# Mutating a nanobody against a Paenibacillaceae cupin domain

The starting design is a 118-residue nanobody set against a cupin domain-containing protein from Paenibacillaceae. Its CDR1 and CDR2 loops lie on the target's strands and, with help from the framework, on a loop near the N-terminus. CDR3 touches both regions and reaches further along the surface.

Target: MYLLFPFDPQILMEIFTIELGPGGSYCSSPHNEGVQEYITVVAGSFAIKLKGEEYALEEGQAIRFAGNISYCYMNPSDQAATIQVIMHYPDA

Starting nanobody: QVQLQESGGGLVQAGGSLRLSCAASAANSIIIYMGWYRQAPGKERAAAAAASMNGRTYAADSVKGRFTISRDNAKNTVYLQMNSLKPEDTAVYYCAAQDLFDRSRLYWGQGTQVTVSS

Predicted complex (target, then binder):
């Protein structure tokens, strides 16, 4: 897979703060290779579906998983949720 | 799915300024990067400037100091302020966006022509 935004070719880690709207569901494309993802719940309710299983997280809780599998971010509540996502690219 | 709409291109004299806009409409996507590529006649499309959702910005050496990119996350809109324009900046400018959940591709706008006359 090629880096599609070439202005920072030595990115080893990306950090995003994301607000998920009520009832939001966002599923990954199945071919994210080599990426480790860390998610911390900053505010509200969050769930992630990994390998067919759903993991609910409360504020302050975190999860790490390999991003080369199919997964879905979910906010099952009627309130906005805020998460921080770290994408770690294992590169030489 | 992401759709991009550019505006703001046109004809301008050397030394002048233009401001491009690109609005994204996205369903089931989180747009982590938005930016601009350009393609001059007879050349390959090349990256010009980009902004992350975190407010970080990047610019190609050829436009650094002259082009300023900014992003309004609430509107999923990116702006390119182009100052001190040169005839070499003449190109079709394409908005591009990257979805967090499909890192293997970019989404593209239709392009807007920028022509800088000497």

Structures and binding effects here are model predictions, so experiments might show something different. Numbering is sequential along each chain rather than following an antibody scheme. Each mutant alters the nanobody's parent sequence, meaning the best design so far.

## Isoleucine 32 to leucine, phenylalanine 101 to tyrosine

Ile32 in CDR1 rests on target Phe16. Phe101 in CDR3 sits against target Tyr26, Cys27, Ser28 and Tyr73, with a backbone hydrogen bond to Ser29. With these mutations, predicted affinity falls sharply. No reliable pose emerges, so either conservative swap could be responsible.

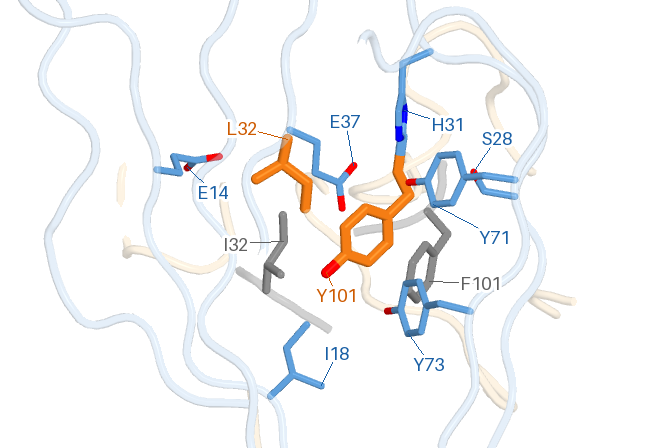
The Leu32 and Tyr101 mutations near target Ile18, Ser28 and Tyr73, with old side chains gray, new ones orange and target residues blue. The close-ups each come from a single predicted structure, whose polar contacts are dashed; a bond that most other predictions lack is treated as absent in the text.

## Tyrosine 33 to tryptophan, arginine 56 to lysine

Tyr33 in CDR1 touches target Phe5 and hydrogen-bonds to Glu14, while Arg56 in CDR2 has no stable contact. For this binder, the pair hinders predicted binding. The pose is uncertain, though losing the hydroxyl that could bond to Glu14 may matter.

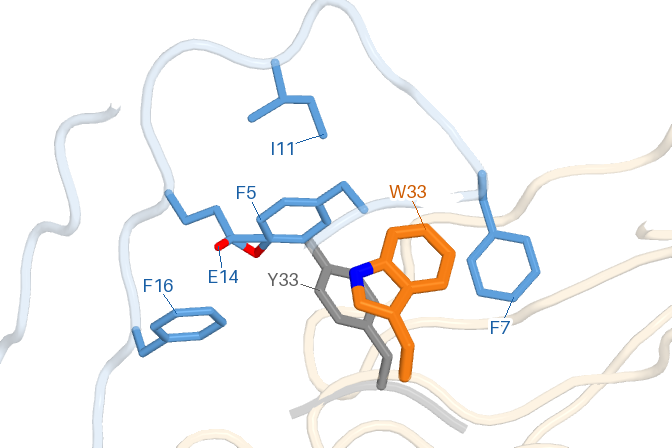
The Trp33 mutation near target Phe5, Glu14 and Phe16.

## Asparagine 54 to phenylalanine

Asn54 in CDR2 hydrogen-bonds to the backbone of target Ile15 and touches Phe16. Carrying phenylalanine, the binder is predicted to bind far worse than the parent sequence. It finds no dependable pose, plausibly because the ring cannot replace that hydrogen bond.

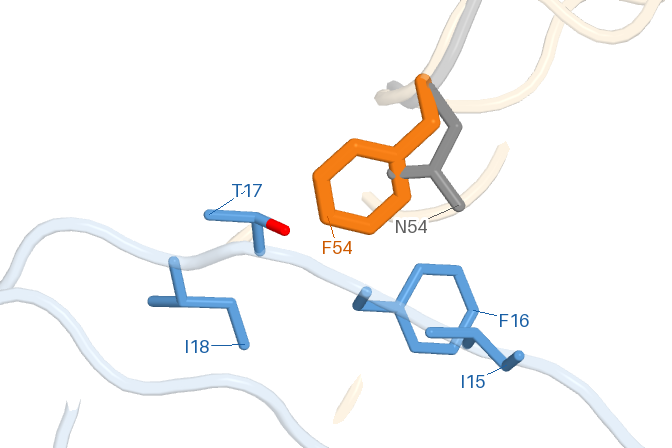
The Phe54 mutation, overlaid on the parent's pose, near target Ile15 and Phe16.

## Alanine 50 to leucine, phenylalanine 101 to glutamate

Ala50 in CDR2 meets target Phe5 and Phe7, and Phe101 lies between target Tyr26 and Tyr73. By the model's reckoning, this mutant is a much weaker binder, with no clear placement. Leucine may crowd its neighbors, or glutamate's charge may suit the aromatic patch poorly.

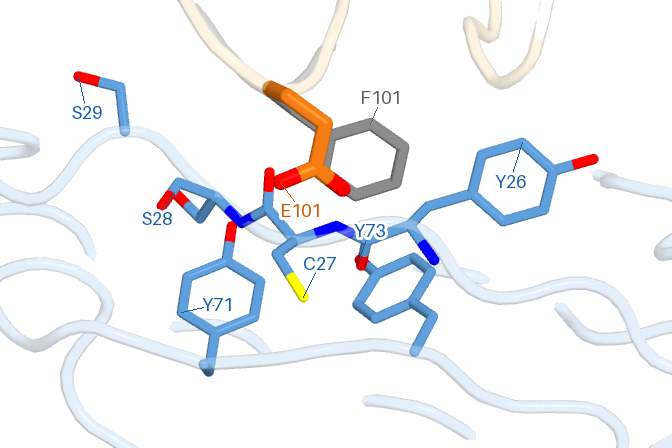
The Glu101 mutation, overlaid on the parent's pose, near target Tyr26 and Tyr73.

## Isoleucine 30 to leucine, aspartate 102 to glutamate

Ile30 in CDR1 leans on target Ile18 and Tyr26, while Asp102 in CDR3 has no steady partner. Built from the parent sequence, this mutant is predicted to be by far the weaker binder. Its pose is unresolved, and contacts don't explain why such mild changes cost so much.

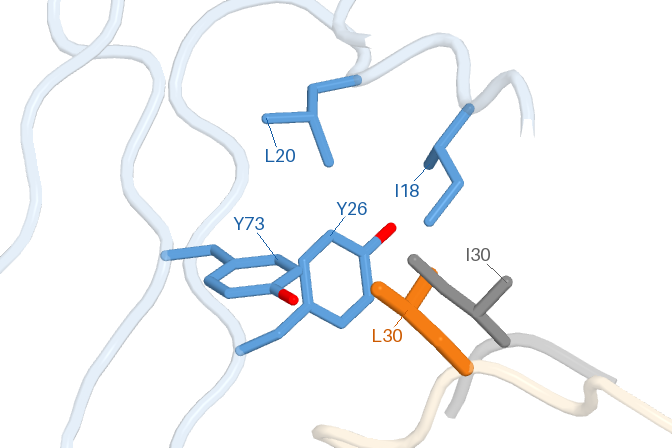
The Leu30 mutation near target Ile18 and Tyr26.

## Asparagine 28 to tyrosine, alanine 50 to arginine

Asn28 in CDR1 grazes target Ser25 and Tyr26, and Ala50 faces target Phe5 and Phe7. With these mutations, computed affinity drops steeply, and no convincing pose remains. Both mutants that enlarge position 50 fare poorly, hinting at limited room, although each carries a second change.

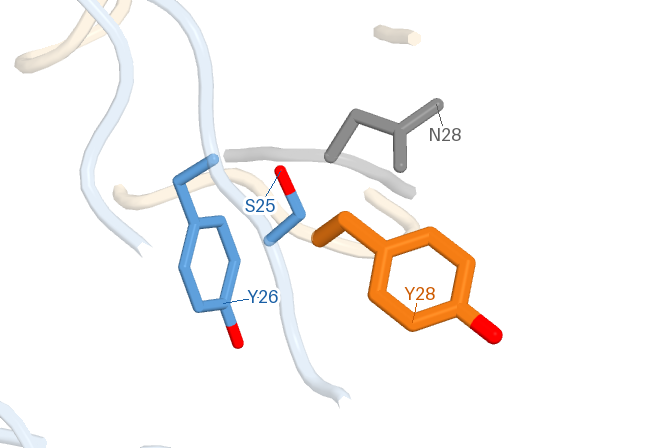
The Tyr28 mutation near target Ser25 and Tyr26.

## Isoleucine 32 to tyrosine, methionine 53 to phenylalanine

Ile32 and CDR2's Met53 share target Phe16, and Met53 also reaches Ile18. For this binder, the pair greatly hinders modelled binding. The placement is uncertain, but two added rings may overcrowd Phe16.

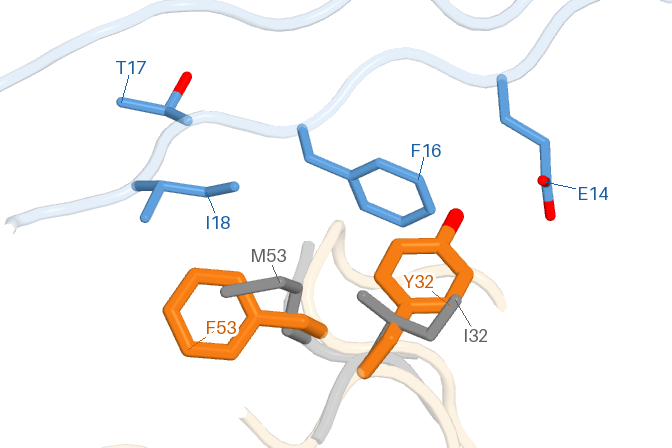
The Tyr32 and Phe53 mutations, overlaid on the parent's pose, near target Phe16 and Ile18.

## Tyrosine 33 to arginine, methionine 53 to leucine

Tyr33 contacts target Phe5 and Glu14, while Met53 covers target Phe16 and Ile18. Carrying both mutations, the binder is predicted to bind better, and it becomes the parent sequence.

Arg33 forms a salt bridge with target Glu14 and lies against Leu4 and Phe5. Leu53 keeps only Phe16, which the binder's Leu100 stops touching. The charge pair is an appealing explanation, but the two mutations cannot be separated here.

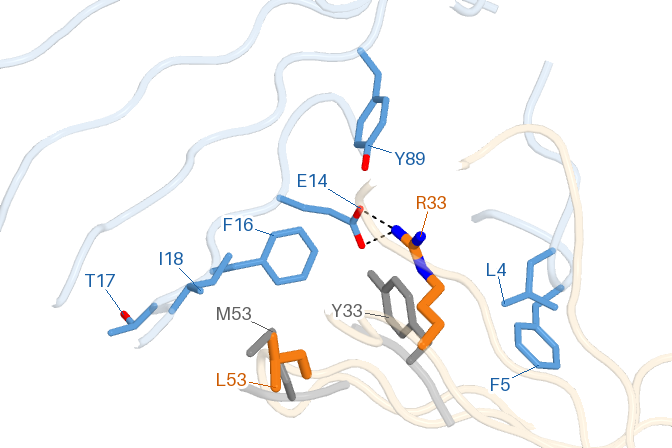
The Arg33 and Leu53 mutations near target Phe5, Glu14 and Phe16.

## Arginine 103 to valine

In the current parent, CDR3's Arg103 touches target His31 and Met87 and hydrogen-bonds to Tyr89. By the model's reckoning, the valine mutant is a stronger binder, so it is carried forward.

Val103 nestles against target Asn32 and Tyr89, with a backbone hydrogen bond to Asn32. The binder's Ile30 gains target Tyr73, while Phe101 loses target Cys27. A compact side chain may let CDR3 settle differently.

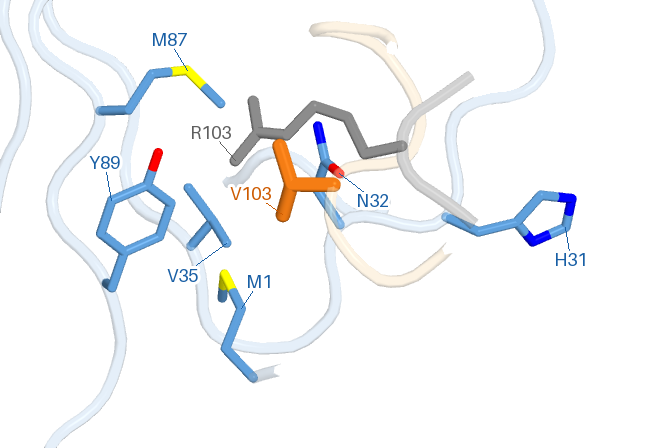
The Val103 mutation near target His31, Asn32 and Tyr89.

## Glutamine 98 to glutamate

Gln98 in CDR3 only brushes target Tyr2, Leu3 and Leu4. Built from the Val103 parent, this mutant is expected to be much the weaker binder. No reliable pose appears, perhaps because the new charge lacks a positive partner in this setting.

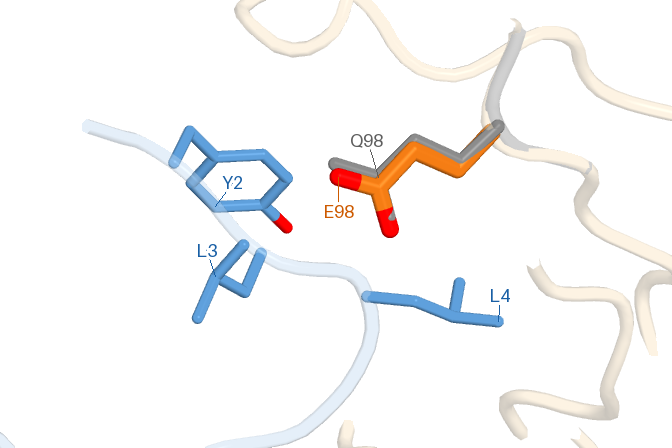
The Glu98 mutation, overlaid on the parent's pose, near target Tyr2, Leu3 and Leu4.

## Serine 29 to alanine, glutamine 98 to glutamate

Ser29 in CDR1 skims target Tyr26, and Gln98 skims the target's N-terminal loop. With both mutations, predicted affinity plunges and the pose is again unclear. Glu98 alone does the same, so this says little about alanine.

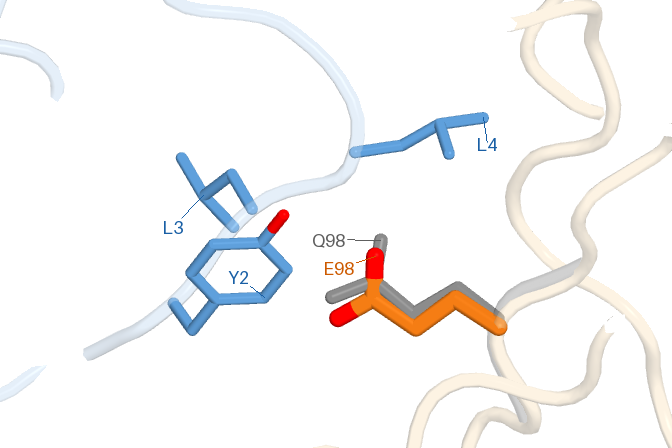
The Glu98 mutation, overlaid on the parent's pose, beside target Tyr2, Leu3 and Leu4.

## Leucine 100 to isoleucine, phenylalanine 101 to histidine

Leu100 in CDR3 touches target Tyr73 and Met87, and Phe101 now meets target Tyr26, Pro30, Tyr71 and Tyr73. They make backbone hydrogen bonds to target Asn32 and His31, respectively. For this binder, the pair severely hinders predicted binding, leaving no trustworthy pose. Altered branching or a more polar ring could spoil the fit.

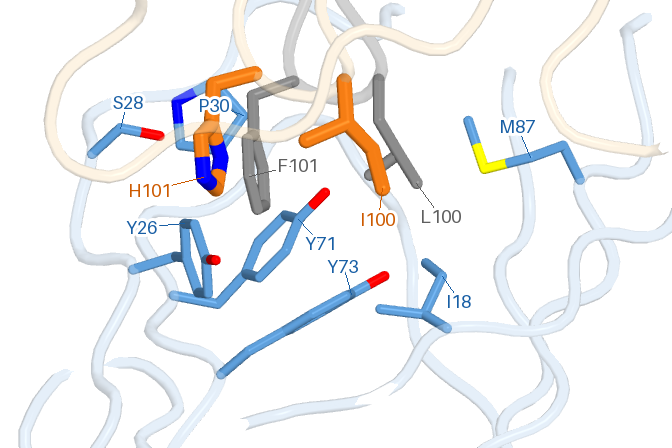
The Ile100 and His101 mutations, overlaid on the parent's pose, near target Tyr26, Tyr73 and Met87.

## Arginine 33 to lysine, leucine 53 to glycine

Arg33 pairs with target Glu14, and Leu53 rests on target Phe16. Carrying these mutations, the binder is expected to bind far worse, and its placement is uncertain. Lysine keeps the charge but may lack the right geometry, while glycine removes a hydrophobic side chain entirely.

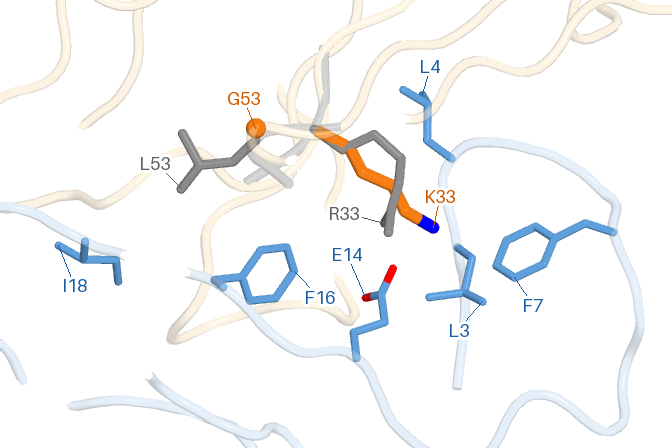
The Lys33 and Gly53 mutations, overlaid on the parent's pose, near target Glu14 and Phe16.

## Serine 29 to glycine

Ser29 makes only glancing contact with target Tyr26. By the model's reckoning, the glycine mutant is a much weaker binder, with no settled pose. So slight a contact doesn't explain this, though glycine may loosen CDR1.

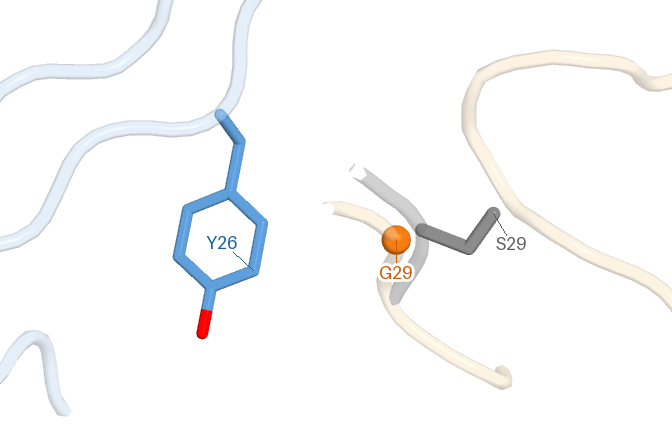
The Gly29 mutation, overlaid on the parent's pose, near target Tyr26.

## Aspartate 102 to arginine, serine 104 to glycine

Asp102 now has a backbone hydrogen bond to target Asn32, and Ser104 grazes target Tyr2 and His31. Built from the same parent, this mutant is predicted to be far weaker. Its pose is unresolved, and either the charge reversal or added flexibility might disturb CDR3.

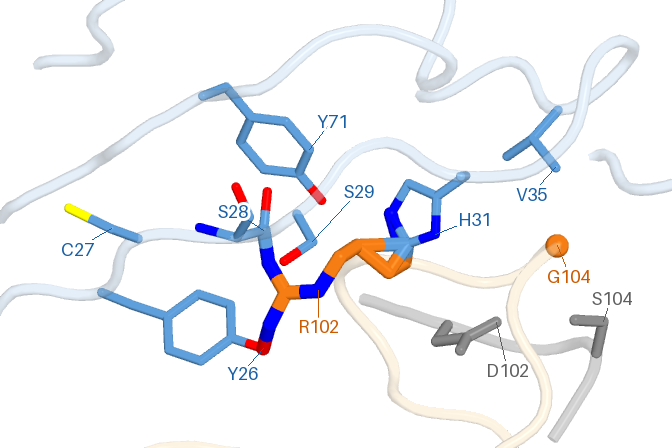
The Arg102 and Gly104 mutations near target Tyr26, Ser29 and His31.

## Glutamine 98 to glutamate, valine 103 to arginine

Gln98 lightly touches the target's N-terminal loop, and Val103 sits against target Asn32 and Tyr89. With these mutations, predicted affinity rises sharply, giving a new parent sequence.

The pose shifts. Glu98 lies against target Leu4, while Arg103 touches target Tyr2, hydrogen-bonds to Tyr89 and forms a salt bridge with Glu14. The binder's Ala47 and Ala50 gain target Phe7, Arg56 pairs with target Asp8, and Ile30 loses target Tyr73.

The two positions appear coupled. Glu98 is predicted to hurt alongside Val103, yet this mutant outranks the earlier Arg103 parent, from which it differs only by Glu98. Glutamate may balance or help orient the arginine.

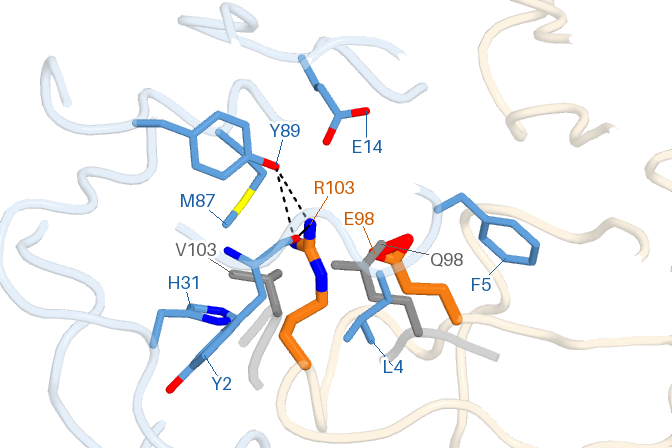
The Glu98 and Arg103 mutations near target Leu4, Glu14 and Tyr89.

## Leucine 53 to glutamine, leucine 106 to isoleucine

Leu53 contacts target Phe16, and CDR3's Leu106 covers target Leu4 and Phe5. For this binder, the pair strongly hinders computed binding, so the parent stays.

Gln53 trades Phe16 for a hydrogen bond to the target's Thr17 backbone, and Ile106 keeps only Leu4. As the pose shifts, framework Tyr37 moves its hydrogen bond from the backbone of target Leu4 to that of Leu3. Tyr37 and Ala50 now touch target Leu4, but Tyr37 loses target Phe5 and Ala47 loses target Phe7. The new contacts probably cannot make up for the lost aromatic ones.

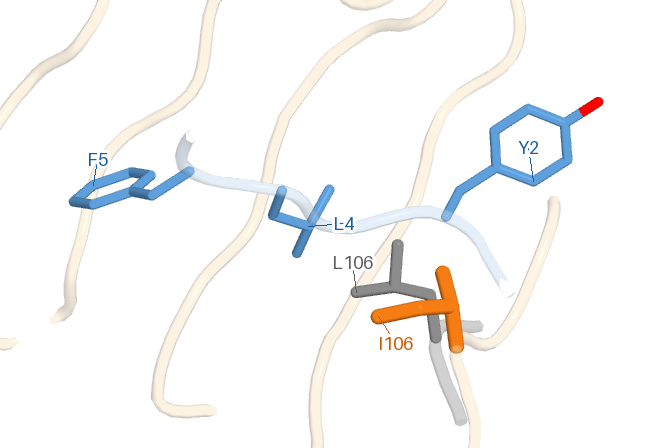
The Ile106 mutation near target Tyr2, Leu4 and Phe5.

## What this target wants

The best design carries tyrosine 33 to arginine, methionine 53 to leucine and glutamine 98 to glutamate. It is predicted to bind far better than the start, and the model is confident in its interface.

Final nanobody: QVQLQESGGGLVQAGGSLRLSCAASAANSIIIRMGWYRQAPGKERAAAAAASLNGRTYAADSVKGRFTISRDNAKNTVYLQMNSLKPEDTAVYYCAAEDLFDRSRLYWGQGTQVTVSS

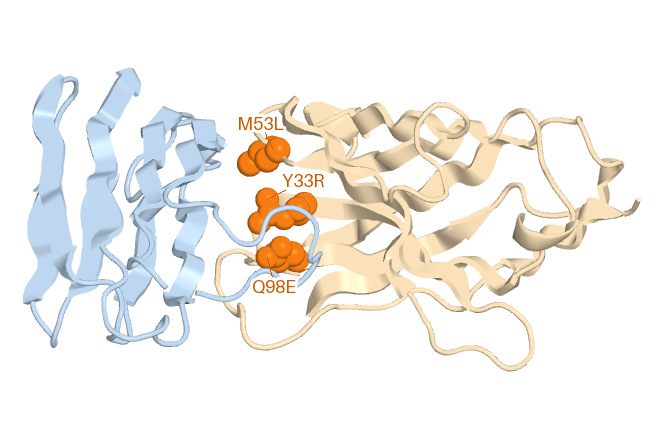
The final complex, with the target pale blue, the binder pale orange and side chains that differ from the start as orange spheres.

The predictions favor hydrophobic cover over the target's exposed rings. Target Phe5 and Phe7 take small residues at binder positions 47 and 50, flanked by Tyr37, Tyr58 and Leu106. Target Phe16 takes aliphatic Ile32 and Leu53. Binder Ile30, Leu100 and Phe101 cover the patch around target Tyr26 and Tyr73.

For polar contacts, the predictions favor arginines at 33 and 103 facing target Glu14, with glutamate at 98 only alongside Arg103. Binder Arg56 meets target Asp8, while Tyr37 and Asn54 hydrogen-bond to the target's backbone.

The clearest things to avoid are phenylalanine at 54, glycine at 29, and Glu98 combined with Val103. The predictions also discourage enlarging position 50, replacing Phe101, and stripping or crowding the cover on target Phe16, though that evidence comes from paired mutations.